User: Which surface of the target does this nanobody cover? The target is a PIN domain-containing protein from Adlercreutzia equolifaciens, or possibly one domain of it.

Target sequence: MRVLVDTDVWLDVALGRDGHDASLAALYGCIDDGIVMTAAATTLRDAFTIASAADGCTIAYEMLERLMDLAEILPVDSIVCRSALQLRLSSYGDSIIAACARTESIDLVITRNTEPFLSLGIPASTPDEFIEKLGFTAIELGAL

Starting nanobody: EVQLVESGGGLVQAGGSLRLSCVASGITVSTETLAWYRQPPGNERDWVATITPDKIYYADSVKGRFTVSRDNAKNTLYLQMNSLEPEDTATYYCWDNKNIIWGQGTLVTVSS

Modelled complex:
Amino acid sequence: MRVLVDTDVWLDVALGRDGHDASLAALYGCIDDGIVMTAAATTLRDAFTIASAADGCTIAYEMLERLMDLAEILPVDSIVCRSALQLRLSSYGDSIIAACARTESIDLVITRNTEPFLSLGIPASTPDEFIEKLGFTAIELGAL
Amino acid sequence: EVQLVESGGGLVQAGGSLRLSCVASGITVSTETLAWYRQPPGNERDWVATITPDKIYYADSVKGRFTVSRDNAKNTLYLQMNSLEPEDTATYYCWDNKNIIWGQGTLVTVSS
């Protein structure tokens, strides 16, 4: 099973944002169950920009190293870009992620905002919905 | 255990109508995100429609002709298919987004 983890989920964990516990539990659940985590190449740029603004360049590069250790990075080439252009979501970034999900045979997108992906017939869950599927809650993992 | 069982497929003339059913167990249809997919003979599986608790989404190829609904008392998802075309010939599958599970499928054949 291959999941695409959206930029905001990575940032929830890295920056301790609202939803941190659920997003972290989702990542650990993937590791425990042998689920292949993936990220779009554009997630790296977006995550670096936000993390660098919040905590500085050194911390942002450390975050990228951990992200790339945990996840397969999906290519964003001319085929993906052209496909994304045709999807016409309100964010081209979301269109890129959706195109990656189709091109790379992704089973599920893990995201805080499922609507753009569901509107295109791409399976999508929030971190909270995903960890319910795995049979545990963010509170149980947080207590560890 | 989550199970999805599709039924209501069959042979229909072009321009006709058919209603498919997906009976669910182990989930509550009214609160799930569920979908219909179809697989034409010799082709890949195509998305048809998705229903969330709040909204319904349709593929462009079926918009205006197909309608998704649910009956909470029967824990059943429906696909009403109108103005059927030969290109609608496929095995139709029910999908549960949360549990990542398919039904067994029901065959729809549309003759010209």
């Amino acid at each position: 099973m291959r999941v695409l983890v959206d930029t905001d989920v990575w940032l929830d964990v890295a920056l301790g944002r609202d939803g941190h516990d659920a997003s972290l539990a989702a990542l650990y659940g993937c590791i425990d169950d042998g689920i292949v985590m993936t990220a779009a190449a554009t997630t790296l740029r977006d995550a670096f920009t936000i993390a660098s603004a919040a905590d500085g360049c050194t911390i942002a590069y450390e975050m990228l190293e951990r992200l790339m250790d945990l996840a397969e990075i999906l290519p964003v080439d001319s085929i993906v870009c052209r496909s994304a252009l045709q999807l016409r979501l309100s964010s081209y970034g979301d269109s890129i992620i959706a195109a990656c999900a189709r091109t790379e045979s992704i089973d599920l997108v893990i995201t805080r905002n499922t609507e753009p992906f569901l509107s295109l017939g791409i399976p999508a869950s929030t971190p909270d919905e995903f960890i319910e599927k795995l049979g545990f809650t963010a509170i149980e993992l947080g207590a560890l | 255990e989550v199970q999805l069982v599709e039924s209501g497929g069959g042979l229909v003339q072009a321009g006709g109508s058919l209603r498919l059913s997906c009976v669910a167990s182990g989930i509550t249809v009214s609160t799930e995100t569920l979908a219909w997919y179809r697989q034409p003979p010799g082709n890949e599986r195509d998305w048809v429609a998705t229903i969330t608790p709040d909204k319904i989404y349709y593929a462009d190829s079926v918009k205006g002709r197909f309608t998704v609904s649910r009956d909470n008392a029967k824990n059943t998802l429906y696909l009403q298919m109108n103005s059927l075309e030969p290109e609608d010939t496929a095995t139709y599958y029910c999908w549960d987004n949360k549990n990542i599970i398919w039904g067994q499928g029901t065959l729809v054949t549309v003759s010209s």

Model: It covers a patch of loops and helices, mostly near the target's C-terminus. Leu118, Leu120, Gly121 and Pro123 form a largely nonpolar middle, with Glu115 on one side and Glu129, Glu132 and Lys133 on the other. Nanobody numbering is sequential along the chain. Every structure and outcome here is computed, and none rests on binding measurements.

User: In the binder's CDR3, Asn97 rests against target Pro123 and hydrogen-bonds to the backbone of Ala124. What does N97Y do?

Model: Predicted affinity falls sharply, and the variant has no reliable placement on the target. Asparagine's short amide suits a close approach to a backbone, where a tyrosine ring probably cannot fit or make the same bond.

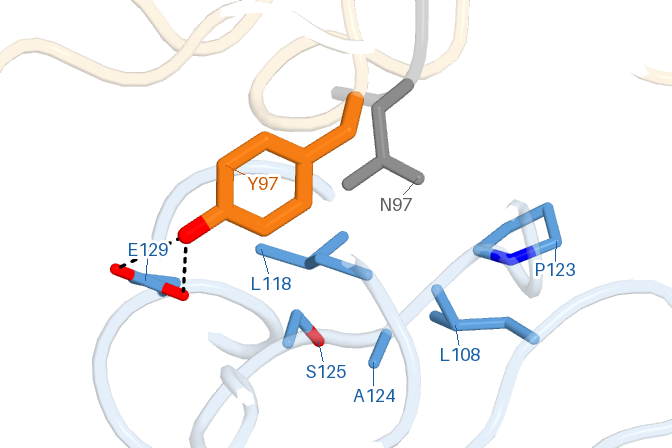
N97Y near target Pro123 and Ala124, with the old side chain gray, the new one orange and target residues blue. Throughout, dashed lines are the polar contacts of just the one model drawn; the discussion ignores those that don't recur across predictions.

User: Tyr57 in CDR2 hydrogen-bonds to target Glu115 and lies against Leu118 and Ser119. How does Y57K fare?

Model: It scores far below the parent sequence, the best design so far, and its binding geometry is uncertain. Lysine could in principle pair with Glu115, but a flexible, charged chain is probably a poor substitute for a flat ring covering Leu118.

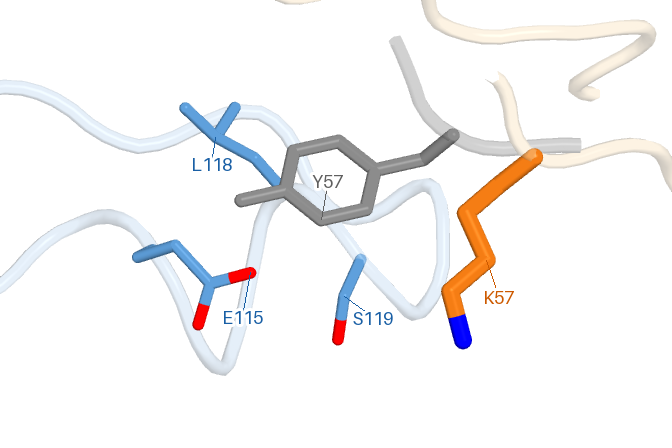
Y57K with target Glu115, Leu118 and Ser119.

User: Asn99 in CDR3 only grazes target Lys133. What happens with N99S?

Model: The modelled interaction gets weaker. Serine grazes Lys133 too, but contacts shift elsewhere. Binder Lys55 loses its salt bridge to Glu115, Tyr57 leaves Leu118 and Ile100 leaves Met1, while Tyr37 gains packing on Gly121 and Asn97 on Leu118. The local contact doesn't explain this, though a change in loop shape might.

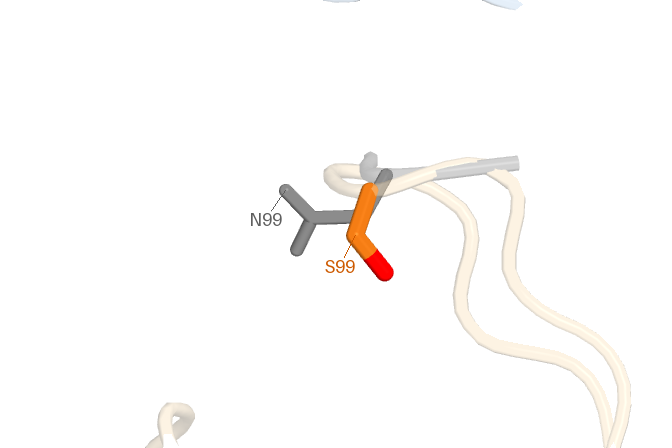
N99S, with the old binder laid onto the new pose and no target residue close enough to be drawn.

User: Its neighbour Ile100 nestles against target Met1, Leu108 and Lys133. What about I100V?

Model: Predicted affinity is essentially unchanged, so the parent sequence keeps isoleucine. Valine reaches the same residues, suggesting that the extra carbon contributes little in this setting.

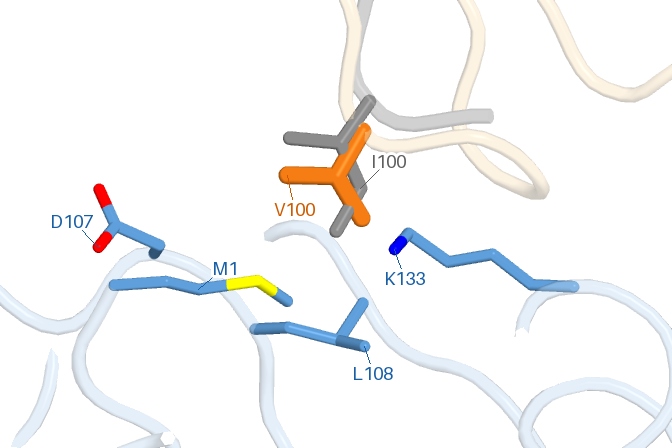
I100V among target Met1, Asp107, Leu108 and Lys133.

User: Trp95 in CDR3 presses on target Pro123. How does W95L turn out?

Model: The modelled interface improves, and W95L joins the parent sequence. Leucine itself only brushes Pro123, but binder Ile100 now meets that proline and gives up Lys133. Removing the bulky indole may let CDR3 settle differently while keeping the position nonpolar.

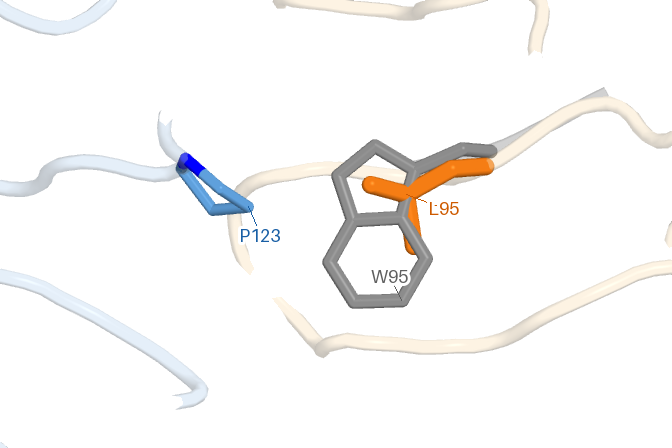
W95L beside target Pro123.

User: Thr50 in CDR2 makes only light contact with target Leu118 and Gly121. What is the effect of T50A?

Model: This change is predicted to diminish binding greatly, leaving no trustworthy model of the complex. Such faint contacts hardly account for that. Threonine's branched side chain or hydroxyl may support the nanobody's own binding surface.

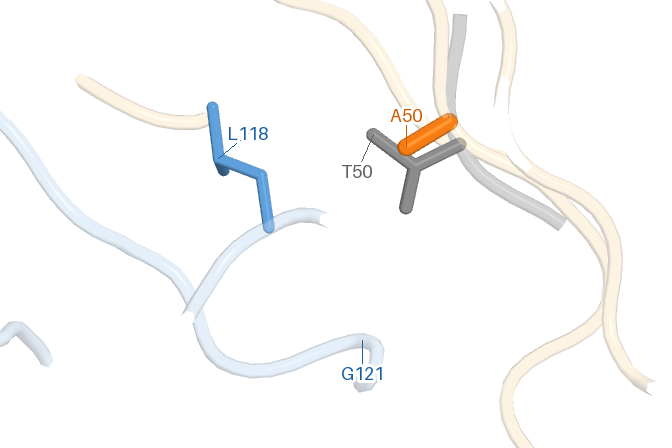
T50A facing target Leu118 and Gly121.

User: And T50L, which puts a larger side chain by the same Leu118 and Gly121?

Model: The modelled interface deteriorates badly, again without a dependable arrangement of the two proteins. Since smaller and larger nonpolar residues both fare poorly, the position may need threonine's particular shape or polarity.

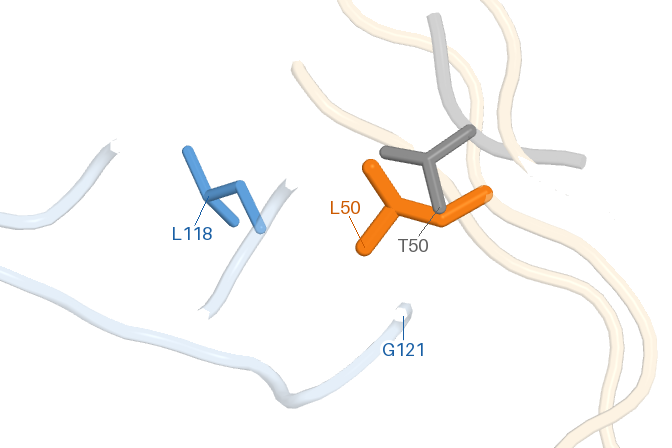
T50L facing target Leu118 and Gly121.

User: Back at Asn97, with its Pro123 contact and its bond to the Ala124 backbone, what does N97L do?

Model: The variant scores well below the parent sequence, and where it sits is unclear. Leucine is close to asparagine in size, but its side chain cannot hydrogen-bond. That points to the missing amide, rather than bulk alone, as the likely trouble with both leucine and tyrosine.

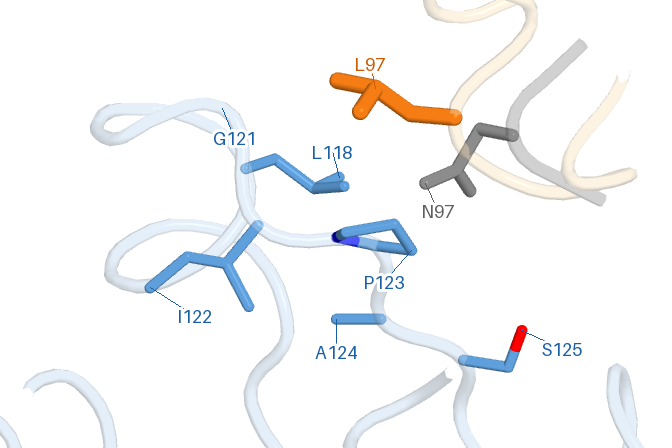
N97L near target Gly121, Ile122, Pro123 and Ala124.

User: With Leu95 in place, Ile100 touches target Leu108 and Pro123. How does I100V fare in this setting?

Model: Predicted affinity rises, and valine is carried forward. It keeps Leu108, leaves Pro123 and reaches Met1. The same change is neutral alongside Trp95, so the shorter side chain apparently suits the way CDR3 sits with Leu95. A substitution's value can depend on its neighbours.

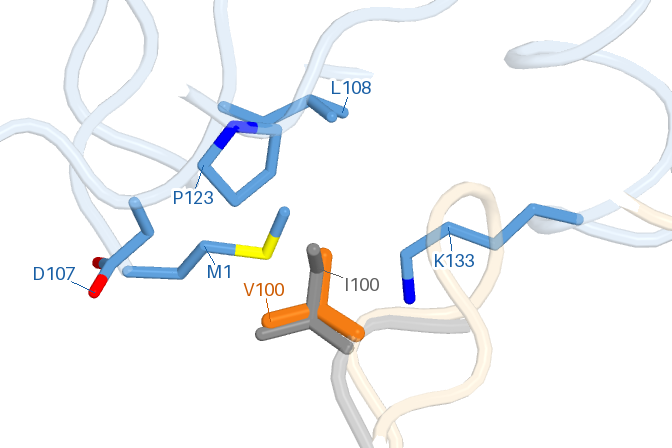
I100V with target Met1, Leu108, Pro123 and Lys133.

User: Thr50 now just skims target Leu118. What comes of T50N?

Model: The modelled interaction gets much weaker, even though asparagine forms a hydrogen bond to the Leu118 backbone. Polarity alone therefore seems insufficient. Alanine, leucine and asparagine all lack threonine's hydroxyl and its branch next to the backbone, and either feature could matter.

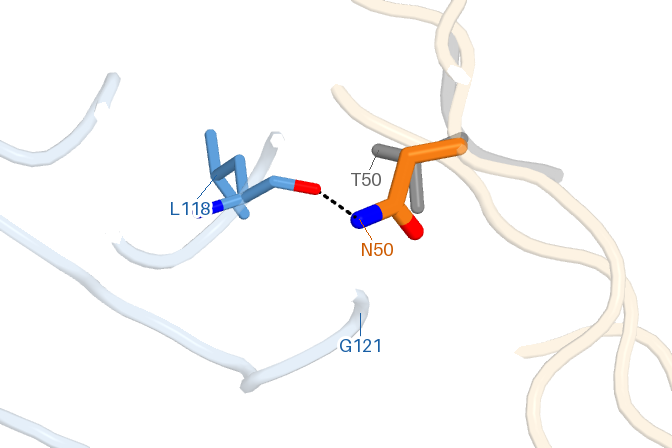
T50N next to target Leu118 and Gly121.

User: Tyr57 lies across target Glu115, Leu118 and Ser119, and still hydrogen-bonds to the glutamate. What about Y57Q?

Model: Predicted affinity falls steeply, and no convincing docked structure emerges. Glutamine can form hydrogen bonds but, like lysine, lacks a broad aromatic face. The ring's coverage of this helix is probably what both are missing.

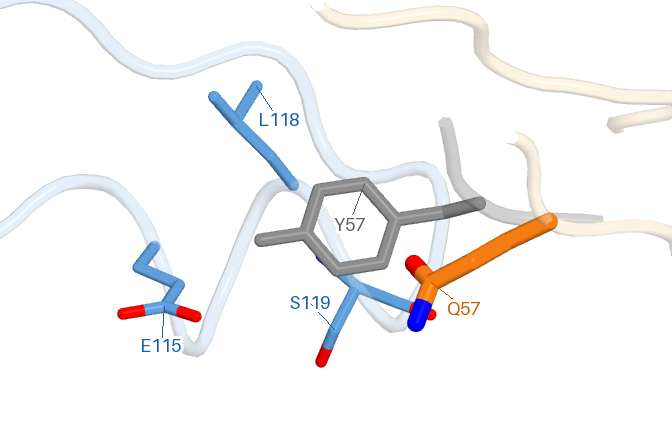
Y57Q with target Glu115, Leu118 and Ser119.

User: Lys98 in CDR3 leans on target Glu129 and forms a salt bridge with Glu132. What does K98H do?

Model: It is predicted to boost binding and becomes part of the parent sequence. Histidine gives up the Glu132 bridge but hydrogen-bonds to Ser125 and fits against Ser125, Glu129 and Lys133. Elsewhere, binder Glu32 gains a salt bridge to Lys133, and Tyr57 loses its hydrogen bond to Glu115. A compact polar ring may fit here better than a long cation, which could also repel Lys133.

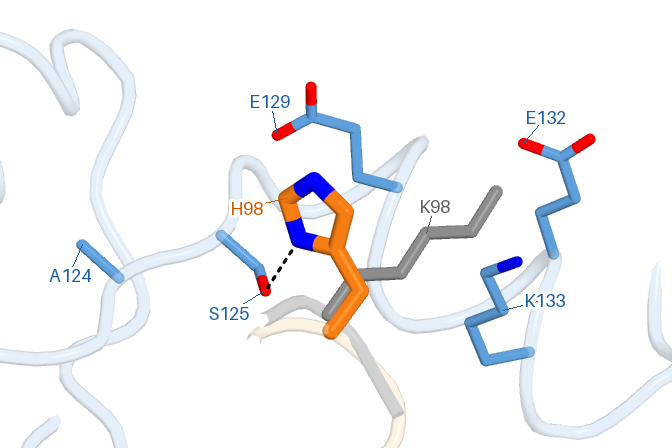
K98H among target Ser125, Glu129, Glu132 and Lys133.

User: Lys55 in CDR2 forms a salt bridge with target Glu115. How does K55Y compare?

Model: It scores far below the parent sequence. Tyrosine finds no lasting contact with the target, and being neutral it cannot replace the charge pair. That pairing likely secures this edge of the interface.

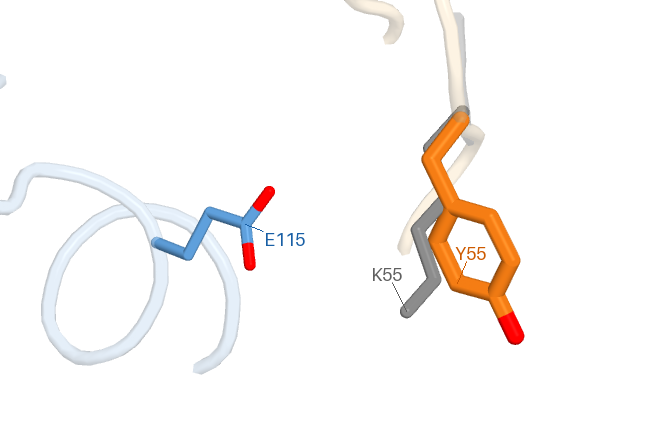
K55Y near target Glu115.

User: Asn97, now beside His98, still touches target Pro123 and bonds to the Ala124 backbone. What does N97L give here?

Model: Once more the modelled interface deteriorates severely, and the nanobody's position is left in doubt. The new neighbours do not appear to make up for the lost backbone hydrogen bond.

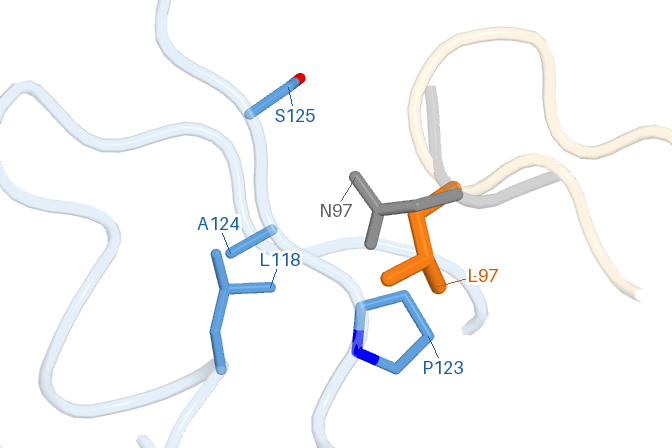
N97L near target Leu118, Pro123, Ala124 and Ser125.

User: Val100 sits against target Met1 and Leu108. What happens with V100P?

Model: The modelled interaction gets far weaker. Proline leaves both residues and only just reaches Asp107. Binder Thr33 also loses Leu118, Leu95 loses Pro123 and His98 loses Glu129. Proline restricts the backbone and lacks an amide hydrogen, so it plausibly distorts CDR3, with effects across the interface.

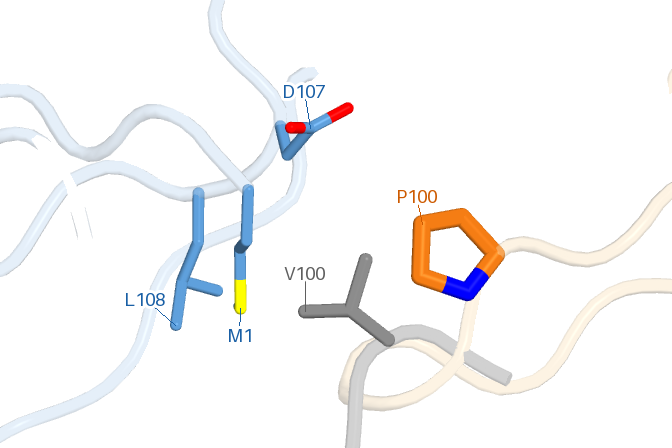
V100P with target Met1, Asp107 and Leu108.

User: Which design is best overall?

Model: The one carrying W95L, K98H and I100V, all in CDR3. It scores far above the starting nanobody, and its interface is predicted with confidence.

Its sequence: EVQLVESGGGLVQAGGSLRLSCVASGITVSTETLAWYRQPPGNERDWVATITPDKIYYADSVKGRFTVSRDNAKNTLYLQMNSLEPEDTATYYCLDNHNVIWGQGTLVTVSS

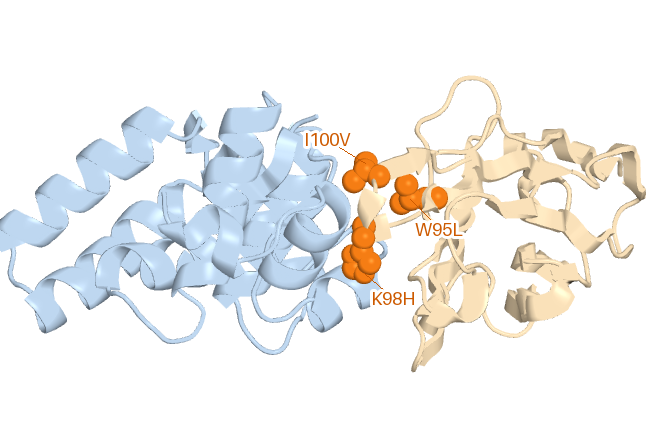
The whole final complex, with the target pale blue, the binder pale orange and side chains that differ from the start as orange spheres.

User: So what does this target want from a binder?

Model: The predictions favor a binder that keeps Asn97's small amide on the target's Ala124 backbone, Tyr57's ring across Glu115, Leu118 and Ser119, and Lys55's positive charge at Glu115. They also favor Thr50 despite its slight contact, and asparagine over serine at 99. Binder Thr33, Tyr37 and Trp47 cover the stretch from Leu118 to Gly121, and Glu32 pairs with Lys133, though these positions are untested.

In CDR3, the models prefer compact side chains: leucine at 95 by Pro123, histidine at 98 by Ser125 and Lys133, and, alongside Leu95, valine at 100 against Met1 and Leu108. They argue against bulky or nonpolar residues at 97, flexible polar chains at 57, losing the charge at 55, replacing Thr50 and putting proline at 100.